Client: What chemical problem does this site pose? The target is a DUF1403 family protein from Hyphomicrobiales, and the binder is an 89-residue minibinder.

The target sequence is: MARAAQESYALAAELSRRSNILLSVAPKLRAKKAARVVDLLLADDCVSAPGAATSAGLSDRATRRLFDRLMALGAVRELSGRGNFRLYGL

The starting design is: SEEFFKTLKELIKLLLLILYRRLKKKKKGDKKENKKIEKEAKKIKKIAKKITDEKDPKKAAKELAKVAKKYGLRGIASAIARLEAAVFD

Predicted complex (target, then binder):
Amino acid sequence: MARAAQESYALAAELSRRSNILLSVAPKLRAKKAARVVDLLLADDCVSAPGAATSAGLSDRATRRLFDRLMALGAVRELSGRGNFRLYGL
Amino acid sequence: SEEFFKTLKELIKLLLLILYRRLKKKKKGDKKENKKIEKEAKKIKKIAKKITDEKDPKKAAKELAKVAKKYGLRGIASAIARLEAAVFD
């Protein structure tokens, strides 16, 4: 009970922290279509790389570069790694 | 309980930031559409205040989760559900 509550509080705090990082870096992204990927990440528990590419109208390469940059900035984490199917989240 | 409400207030603040970003992106030169967007922003603010003023922590959490789900903010809704379950099991 106490551990589950502590973990749940920590989850909420991390969501808030990473969301605020994402909101702060979003204006610095040059790709016009990057805004759509930011909106997906702010809304969803996780976002697949193919889903983000399709939704934003980005190439696979541009999508990979965007996620790599967002990870380097500390806003986004890779949740699972599979060749052509990567999941990202906050 | 004080920590619970503090956490809900932080999630409300985040929800407002995200929704205001969406509404600002929808704004155009069209005055009619911009007035509609401003009216929606006022509604969201009133709902957030009502949740903030709610004294029952379970009810406040349920209402916030309902708003998050309505606006497609599944991450926030999930965090609230986990917190509510862990605290009030």
């Amino acid at each position: 009970m106490a551990r589950a509550a502590q973990e749940s509080y920590a989850l909420a705090a991390e969501l808030s922290r990473r969301s605020n990082i994402l909101l702060s870096v979003a204006p610095k992204l040059r790709a016009k279509k990057a805004a759509r990927v930011v909106d997906l990440l702010l809304a969803d528990d996780c976002v697949s790389a193919p889903g983000a590419a399709t939704s934003a109208g980005l190439s696979d390469r541009a999508t990979r570069r965007l996620f790599d940059r967002l990870m380097a900035l500390g806003a986004v984490r890779e949740l699972s790694g599979r060749g052509n199917f990567r999941l990202y989240g906050l | 309980s004080e920590e619970f409400f503090k956490t809900l207030k932080e999630l409300i603040k985040l929800l407002l930031l995200i929704l205001y970003r969406r509404l600002k992106k929808k704004k155009k030169g069209d005055k009619k559409e911009n007035k509609k967007i401003e009216k929606e922003a006022k509604k969201i603010k009133k709902i957030a205040k009502k949740i903030t003023d709610e004294k029952d922590p379970k009810k406040a959490a349920k209402e916030l989760a309902k708003v998050a789900k309505k606006y497609g903010l599944r991450g926030i809704a999930s965090a609230i559900a986990r917190l509510e379950a862990a605290v009030f099991d």

Consultant: The binder has to cover a mostly helical surface of alanines, leucines, serines and a tyrosine, while accommodating the negative charges of target D39, D44 and D45. It approaches mainly with helices 1 and 4. Nothing here is measured in a lab: structures and outcomes alike are computed predictions.

Client: Taking the start as the working design, how does a round with R74N and D89V compare?

Consultant: It probably underperforms. In binder helix 4, N74 keeps the backbone hydrogen bond with target A43 but loses arginine's salt bridge to target D44. At the binder's tail, V89 lets go of target M1, and binder G75 also loses its bond to target D45. The missing charge pair is a plausible cause, though neither mutation is tested alone.

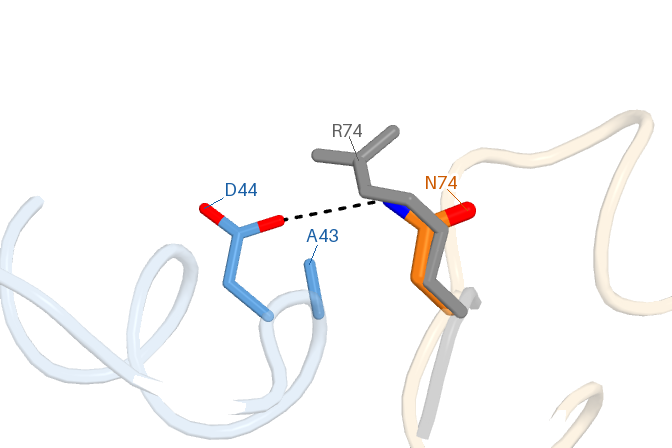
Binder R74N is shown beside target A43 and D44, with the old side chain gray, the new one orange and target residues blue. The close-ups each come from a single predicted structure, whose polar contacts are dashed; the description keeps to bonds found in a majority of the models.

Client: What affinity change is expected from G72Y with L73W?

Consultant: A large predicted decrease. In the binder loop before helix 4, G72 grazes target A43 and L73 rests against it. The variant cannot be placed reliably, so its contacts are unknown. Two big rings may crowd this turn, or the loop may need glycine's flexibility.

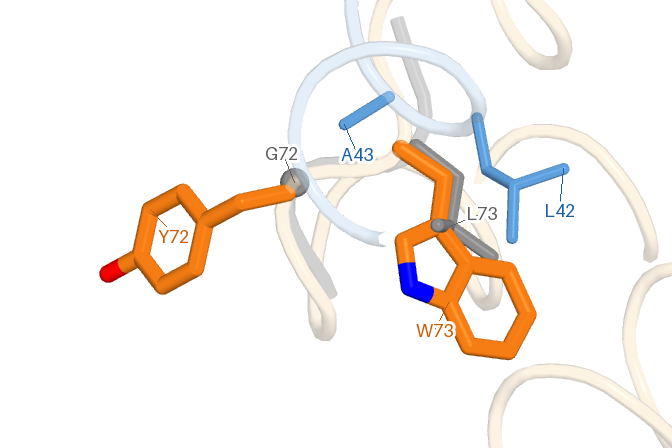
Binder G72Y and L73W are shown with target L42 and A43.

Client: Where does a variant with A79D and L83M land?

Consultant: Far below the working design, by prediction. On binder helix 4, A79 lightly touches target L15, while L83 lies against target S8 and Y9. No trustworthy arrangement emerges afterward. A carboxylate beside leucine could be costly to strip of water, but the methionine may contribute too.

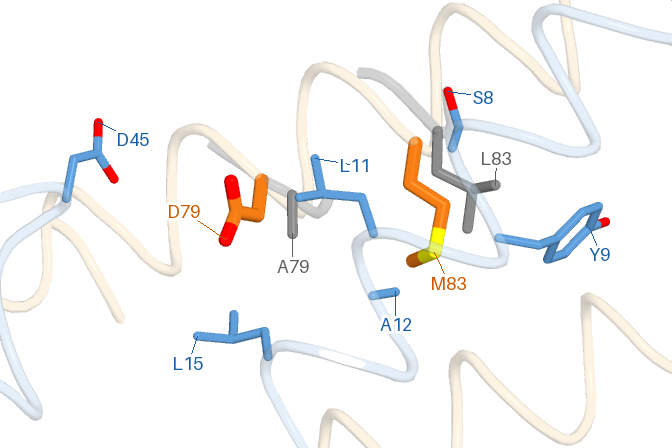
Binder A79D and L83M are laid onto the earlier pose, near target S8, Y9, A12 and L15.

Client: Is the effect of L73F with I76R positive, negative or null?

Consultant: Strongly negative for predicted affinity. Binder L73 originally meets target A43, and I76, in helix 4, just reaches target L15. Where the new side chains sit is uncertain. I suspect that a long, charged arginine suits this nonpolar spot poorly, and the loop may also resist an aromatic ring.

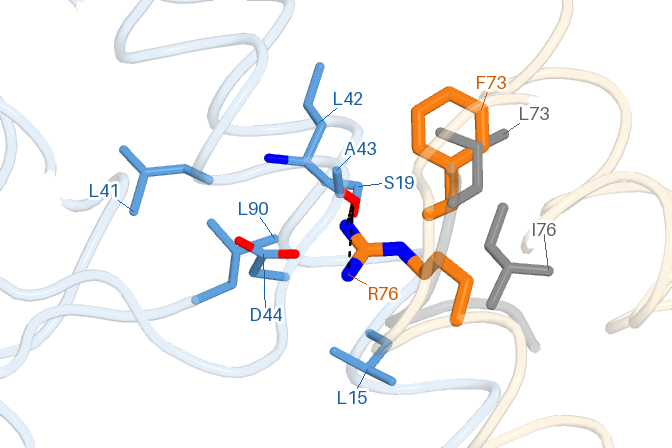
Binder L73F and I76R are shown near target L15, L42 and A43.

Client: How do L14Y and R22Q fare against the working design?

Consultant: They probably do far worse. In binder helix 1, L14 sits against target S19 and R22 brushes target A43. The variant has no dependable binding geometry. Tyrosine may be too bulky between the helices, although removing a positive charge near an acidic surface could also matter.

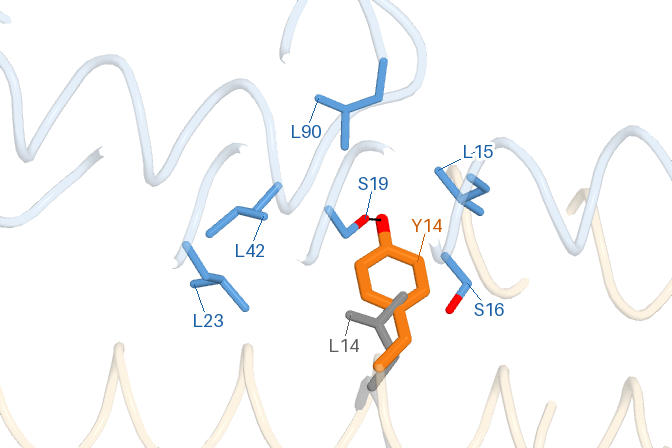
Binder L14Y is shown among target L15, S16, S19 and L23.

Client: What should F4H with A86T do to affinity?

Consultant: A large drop is expected. In binder helix 1, F4's backbone hydrogen bond to target Y9 gives way to histidine packing on that tyrosine. In helix 4, A86 covers target A4 and A5, whereas T86 keeps A4 and hydrogen bonds to target S8, leaving A5 to binder V87. These modest exchanges don't explain so large a loss.

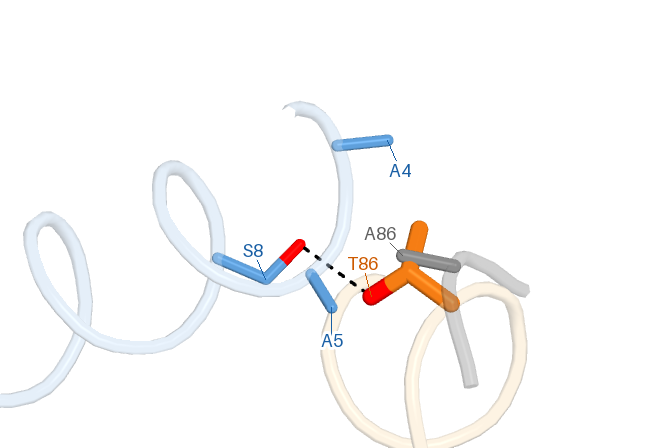
Binder A86T is shown with target A4, A5 and S8.

Client: Where do L83N and A86V place the binder?

Consultant: Far below the working design in the predictions. These helix 4 positions start out against target S8 and Y9, and target A4 and A5, respectively, and the new complex is too uncertain to read. Asparagine removes nonpolar surface, while valine, like threonine, adds a branch where there may be room only for alanine.

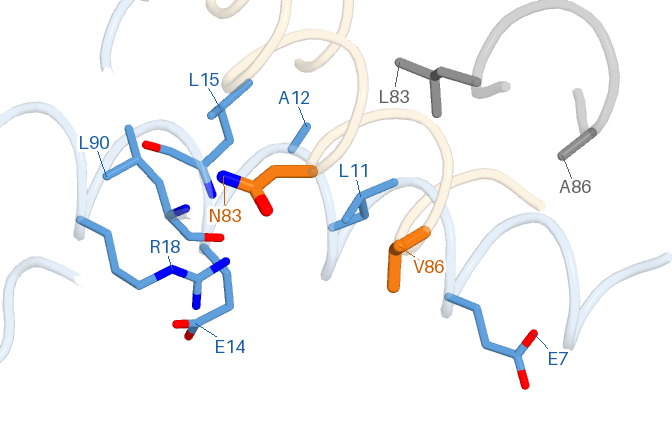
Binder L83N and A86V are laid onto the earlier pose, with target E7, L11, A12 and L15.

Client: Is L14Y paired with K25D a gain, a loss or neither?

Consultant: A large predicted loss. Binder L14 originally contacts target S19, and K25, in the loop after helix 1, forms a salt bridge with target D39. The variant finds no convincing placement. Aspartate would turn that attraction into repulsion, and a second poor result with tyrosine casts suspicion on it without isolating it.

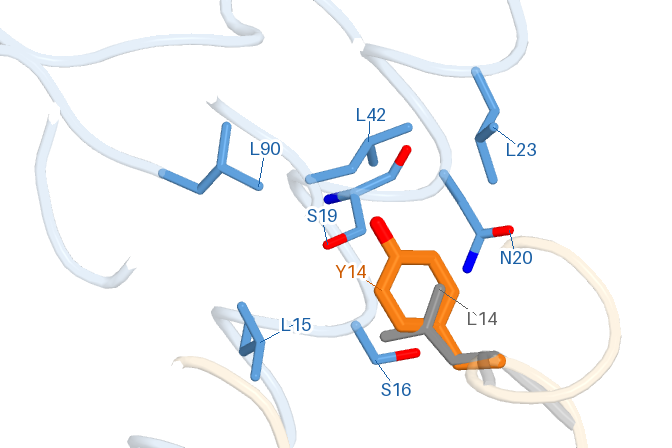
Binder L14Y is laid onto the earlier pose, near target L15, S19, N20 and L23.

Client: How does a round with E3L and L17K compare?

Consultant: It probably outperforms the start, so both helix 1 mutations enter the working design. Binder L3 lies on target Y9 as glutamate did, but offers the ring a nonpolar partner. K17 retains leucine's contact with target L23 and adds a hydrogen bond to target N20, a double role suited to lysine's long carbon chain and polar tip. Either could account for the gain, which comes despite binder G75 losing its bond to target D45.

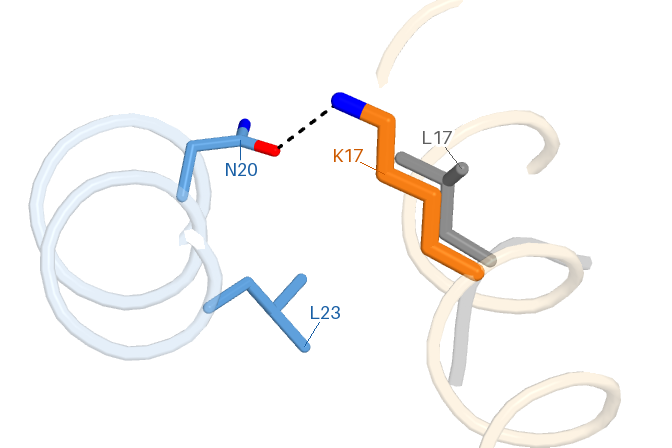
Binder L17K is shown with target N20 and L23.

Client: From there, what affinity change is expected for S1D with R22K?

Consultant: A large predicted decrease. Binder S1, at the chain's start, only skims target Y9, as R22 in helix 1 does target A43. Neither replacement holds a steady contact. Losing such faint interactions doesn't explain the size of this effect.

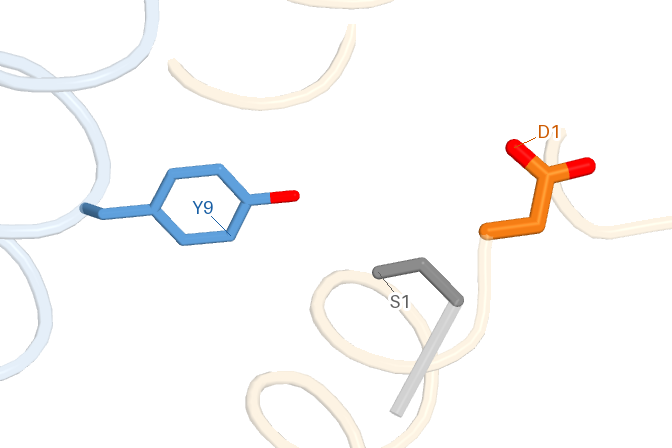
Binder S1D is shown with target Y9.

Client: Where does the combination of L3V, F4L and R21E land?

Consultant: It is predicted to fall below the working design. Binder V3 and L4 both touch target Y9, though position 4 loses its hydrogen bond. Farther along helix 1, R21 pairs with target D39, leans on V38 and bonds to the A35 backbone. E21 trades all that for contact with target L23, while binder L11 gains target A12. Reversing the charge near D39 is a likely liability.

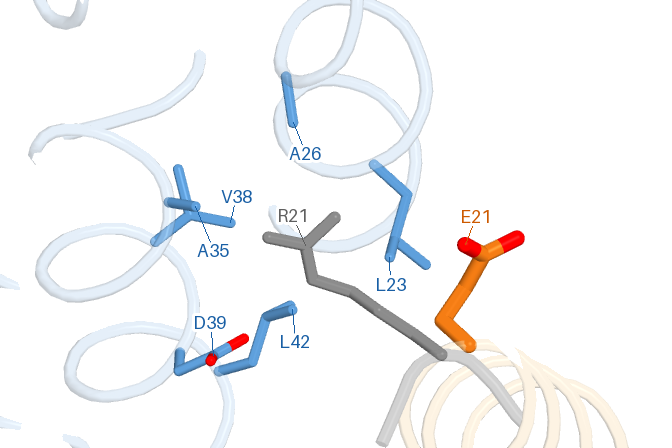
Binder R21E is shown near target L23, A35, V38 and D39.

Client: Are E40L, D53G and G75R together positive, negative or null?

Consultant: Negative for modelled affinity. Binder positions 40 and 53, in helix 2, make no lasting target contact before or after. In helix 4, R75 keeps glycine's backbone bond with target A43 and reaches target L15 and the L90 backbone, but comes close to target R77. Binder V87 also leaves target Y9. Repulsion between the arginines may outweigh the additions, or glycine may destabilize helix 2.

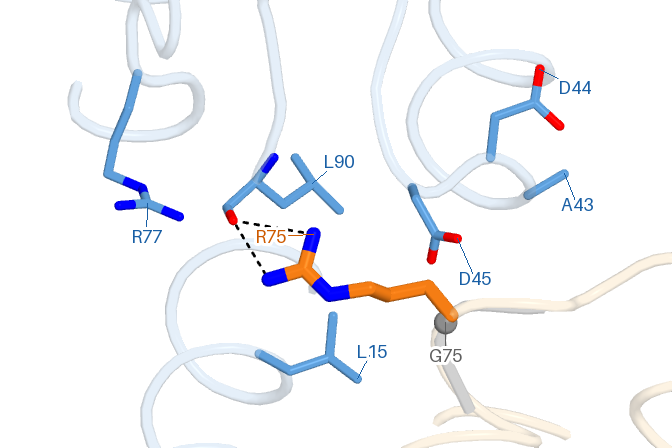
Binder G75R is shown near target L15, A43, R77 and L90.

Client: How do I18M and R74V measure up?

Consultant: They probably fall short of the working design. In binder helix 1, M18 keeps isoleucine's contact with target L42. V74 preserves the backbone bond with target A43 but loses the D44 salt bridge, as asparagine did, which suggests that the charge matters. Binder L11 gains target A12, but binder F4 and R21 lose hydrogen bonds and L83 slips off target S8.

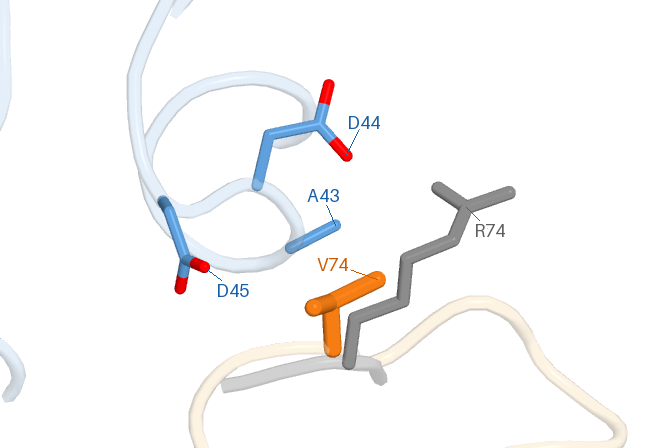
Binder R74V is shown with target A43, D44 and D45.

Client: What is the expected affinity change with G75A and R82E?

Consultant: A predicted decrease. In binder helix 4, A75 keeps the bond with target A43 and adds contact with target L15. E82 loses the backbone hydrogen bond that R82 makes to target S8, and only grazes target S8 and L11. Binder R21 also loses its bond to target A35. Those losses may outweigh the added packing.

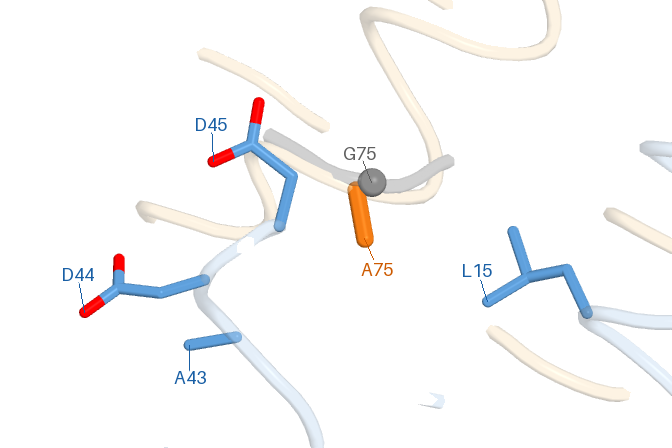
Binder G75A is shown with target L15, A43, D44 and D45.

Client: Where does R21F with G75T land?

Consultant: Above the working design, by prediction, and both mutations are carried forward. Binder F21 gives up arginine's polar bonds and spreads over target L23, A26, A35 and V38, a nonpolar patch suited to a ring. Neighboring binder R22 takes over the salt bridge with target D39.

Binder T75 keeps the backbone bond with target A43, touches L15, and adds hydrogen bonds to D45 and the A43 and D45 backbones. Alanine and arginine also reach L15, so threonine's hydroxyl may be the distinction, although this round cannot divide the credit between the mutations.

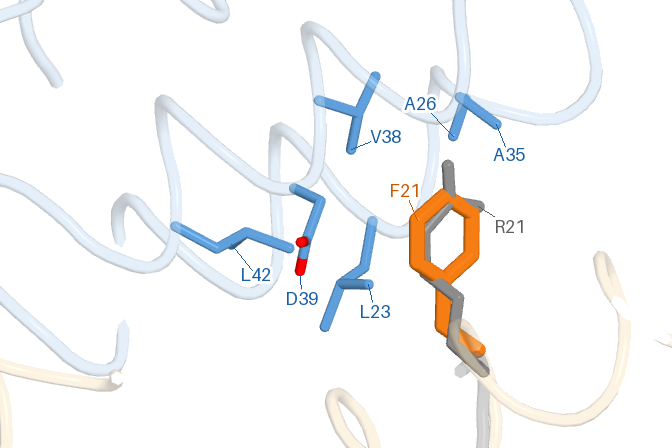
Binder R21F is shown among target L23, A26, A35, V38 and D39.

Client: Do L11E and I18A help, hurt or change nothing?

Consultant: They are predicted to hurt badly. In binder helix 1, L11 lightly touches target A12, whereas E11 hydrogen bonds to target S16. Position 18 moves from target L42 to L23 as the binder shifts. Binder T7 loses target Y9, and binder R22 loses target D39. The larger nonpolar side chains may be needed to seat this helix.

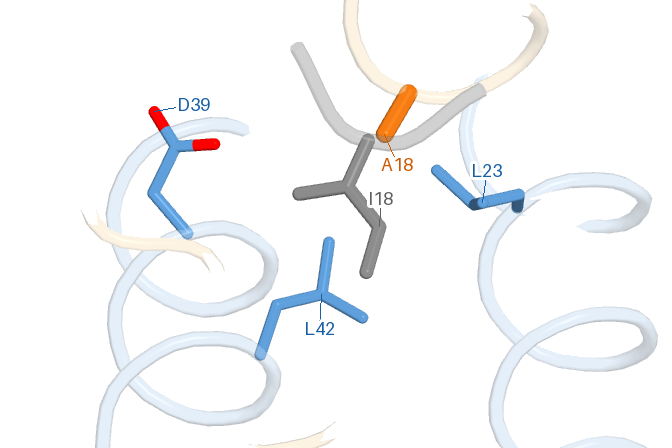
Binder I18A is shown with target L23, D39 and L42.

Client: How do I76L, A79V and I80V compare with the working design?

Consultant: They probably outperform it, and all three helix 4 mutations are kept. Binder positions 76 and 79 go from skimming target L15 to packing against it, and V79 also meets target A12. Position 80 has no steady target contact either way. On helix 1, binder L11 gains target A12 and binder L14 gains target L15. Together, the changes seem to tighten the nonpolar fit around that leucine.

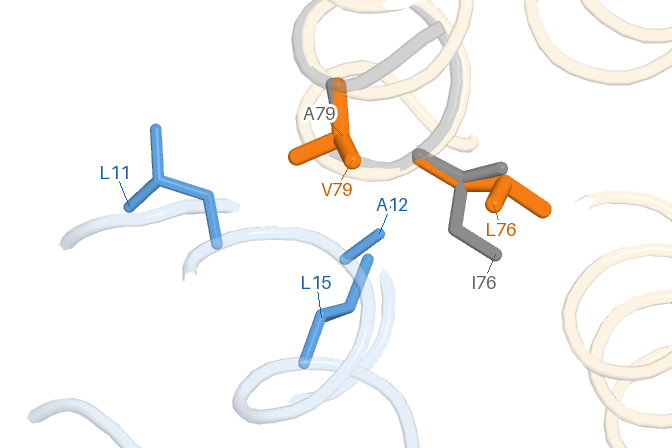
Binder I76L and A79V are shown with target L11, A12 and L15.

Client: Which design comes out best overall?

Consultant: The one carrying E3L, L17K, R21F, G75T, I76L, A79V and I80V. It is predicted to be far better than the start, with a confidently modelled interface.

Its sequence is: SELFFKTLKELIKLLLKILYFRLKKKKKGDKKENKKIEKEAKKIKKIAKKITDEKDPKKAAKELAKVAKKYGLRTLASVVARLEAAVFD

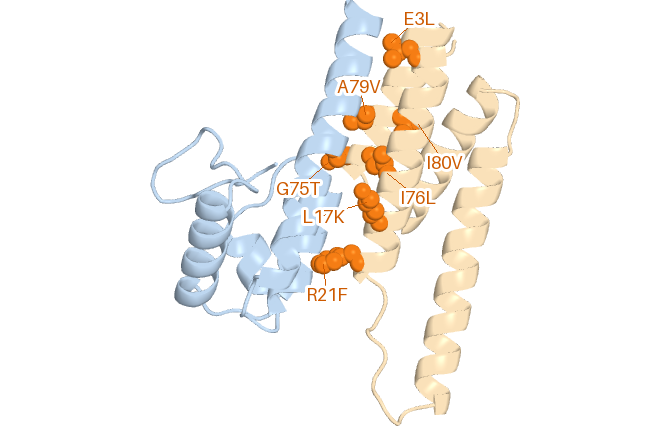
The whole final complex is shown with the target pale blue, the binder pale orange and side chains that differ from the start as orange spheres.

Client: So what does this target want from a binder?

Consultant: The predictions favor fitted nonpolar side chains, with polar partners at particular spots. Because the mutations come in groups, each preference is an inference. On binder helix 1, that means L3, F4 and T7 around target Y9, leucines at 11 and 14 facing target A12 and L15, I18 on target L42, and a ring at 21 over the patch around target V38. On helix 4, it means medium aliphatic residues at 76 and 79 against target L15, leucine at 83 and a small alanine at 86.

For polar contacts, they favor binder K17 with target N20, binder arginines at 22 and 74 with target D39 and D44, and binder T75 bonding to target A43 and D45. They disfavor aromatic bulk at binder 14, 72 and 73, charges at 11, 76 and 79, shrinking 18, and placing like charges near target D39 or R77.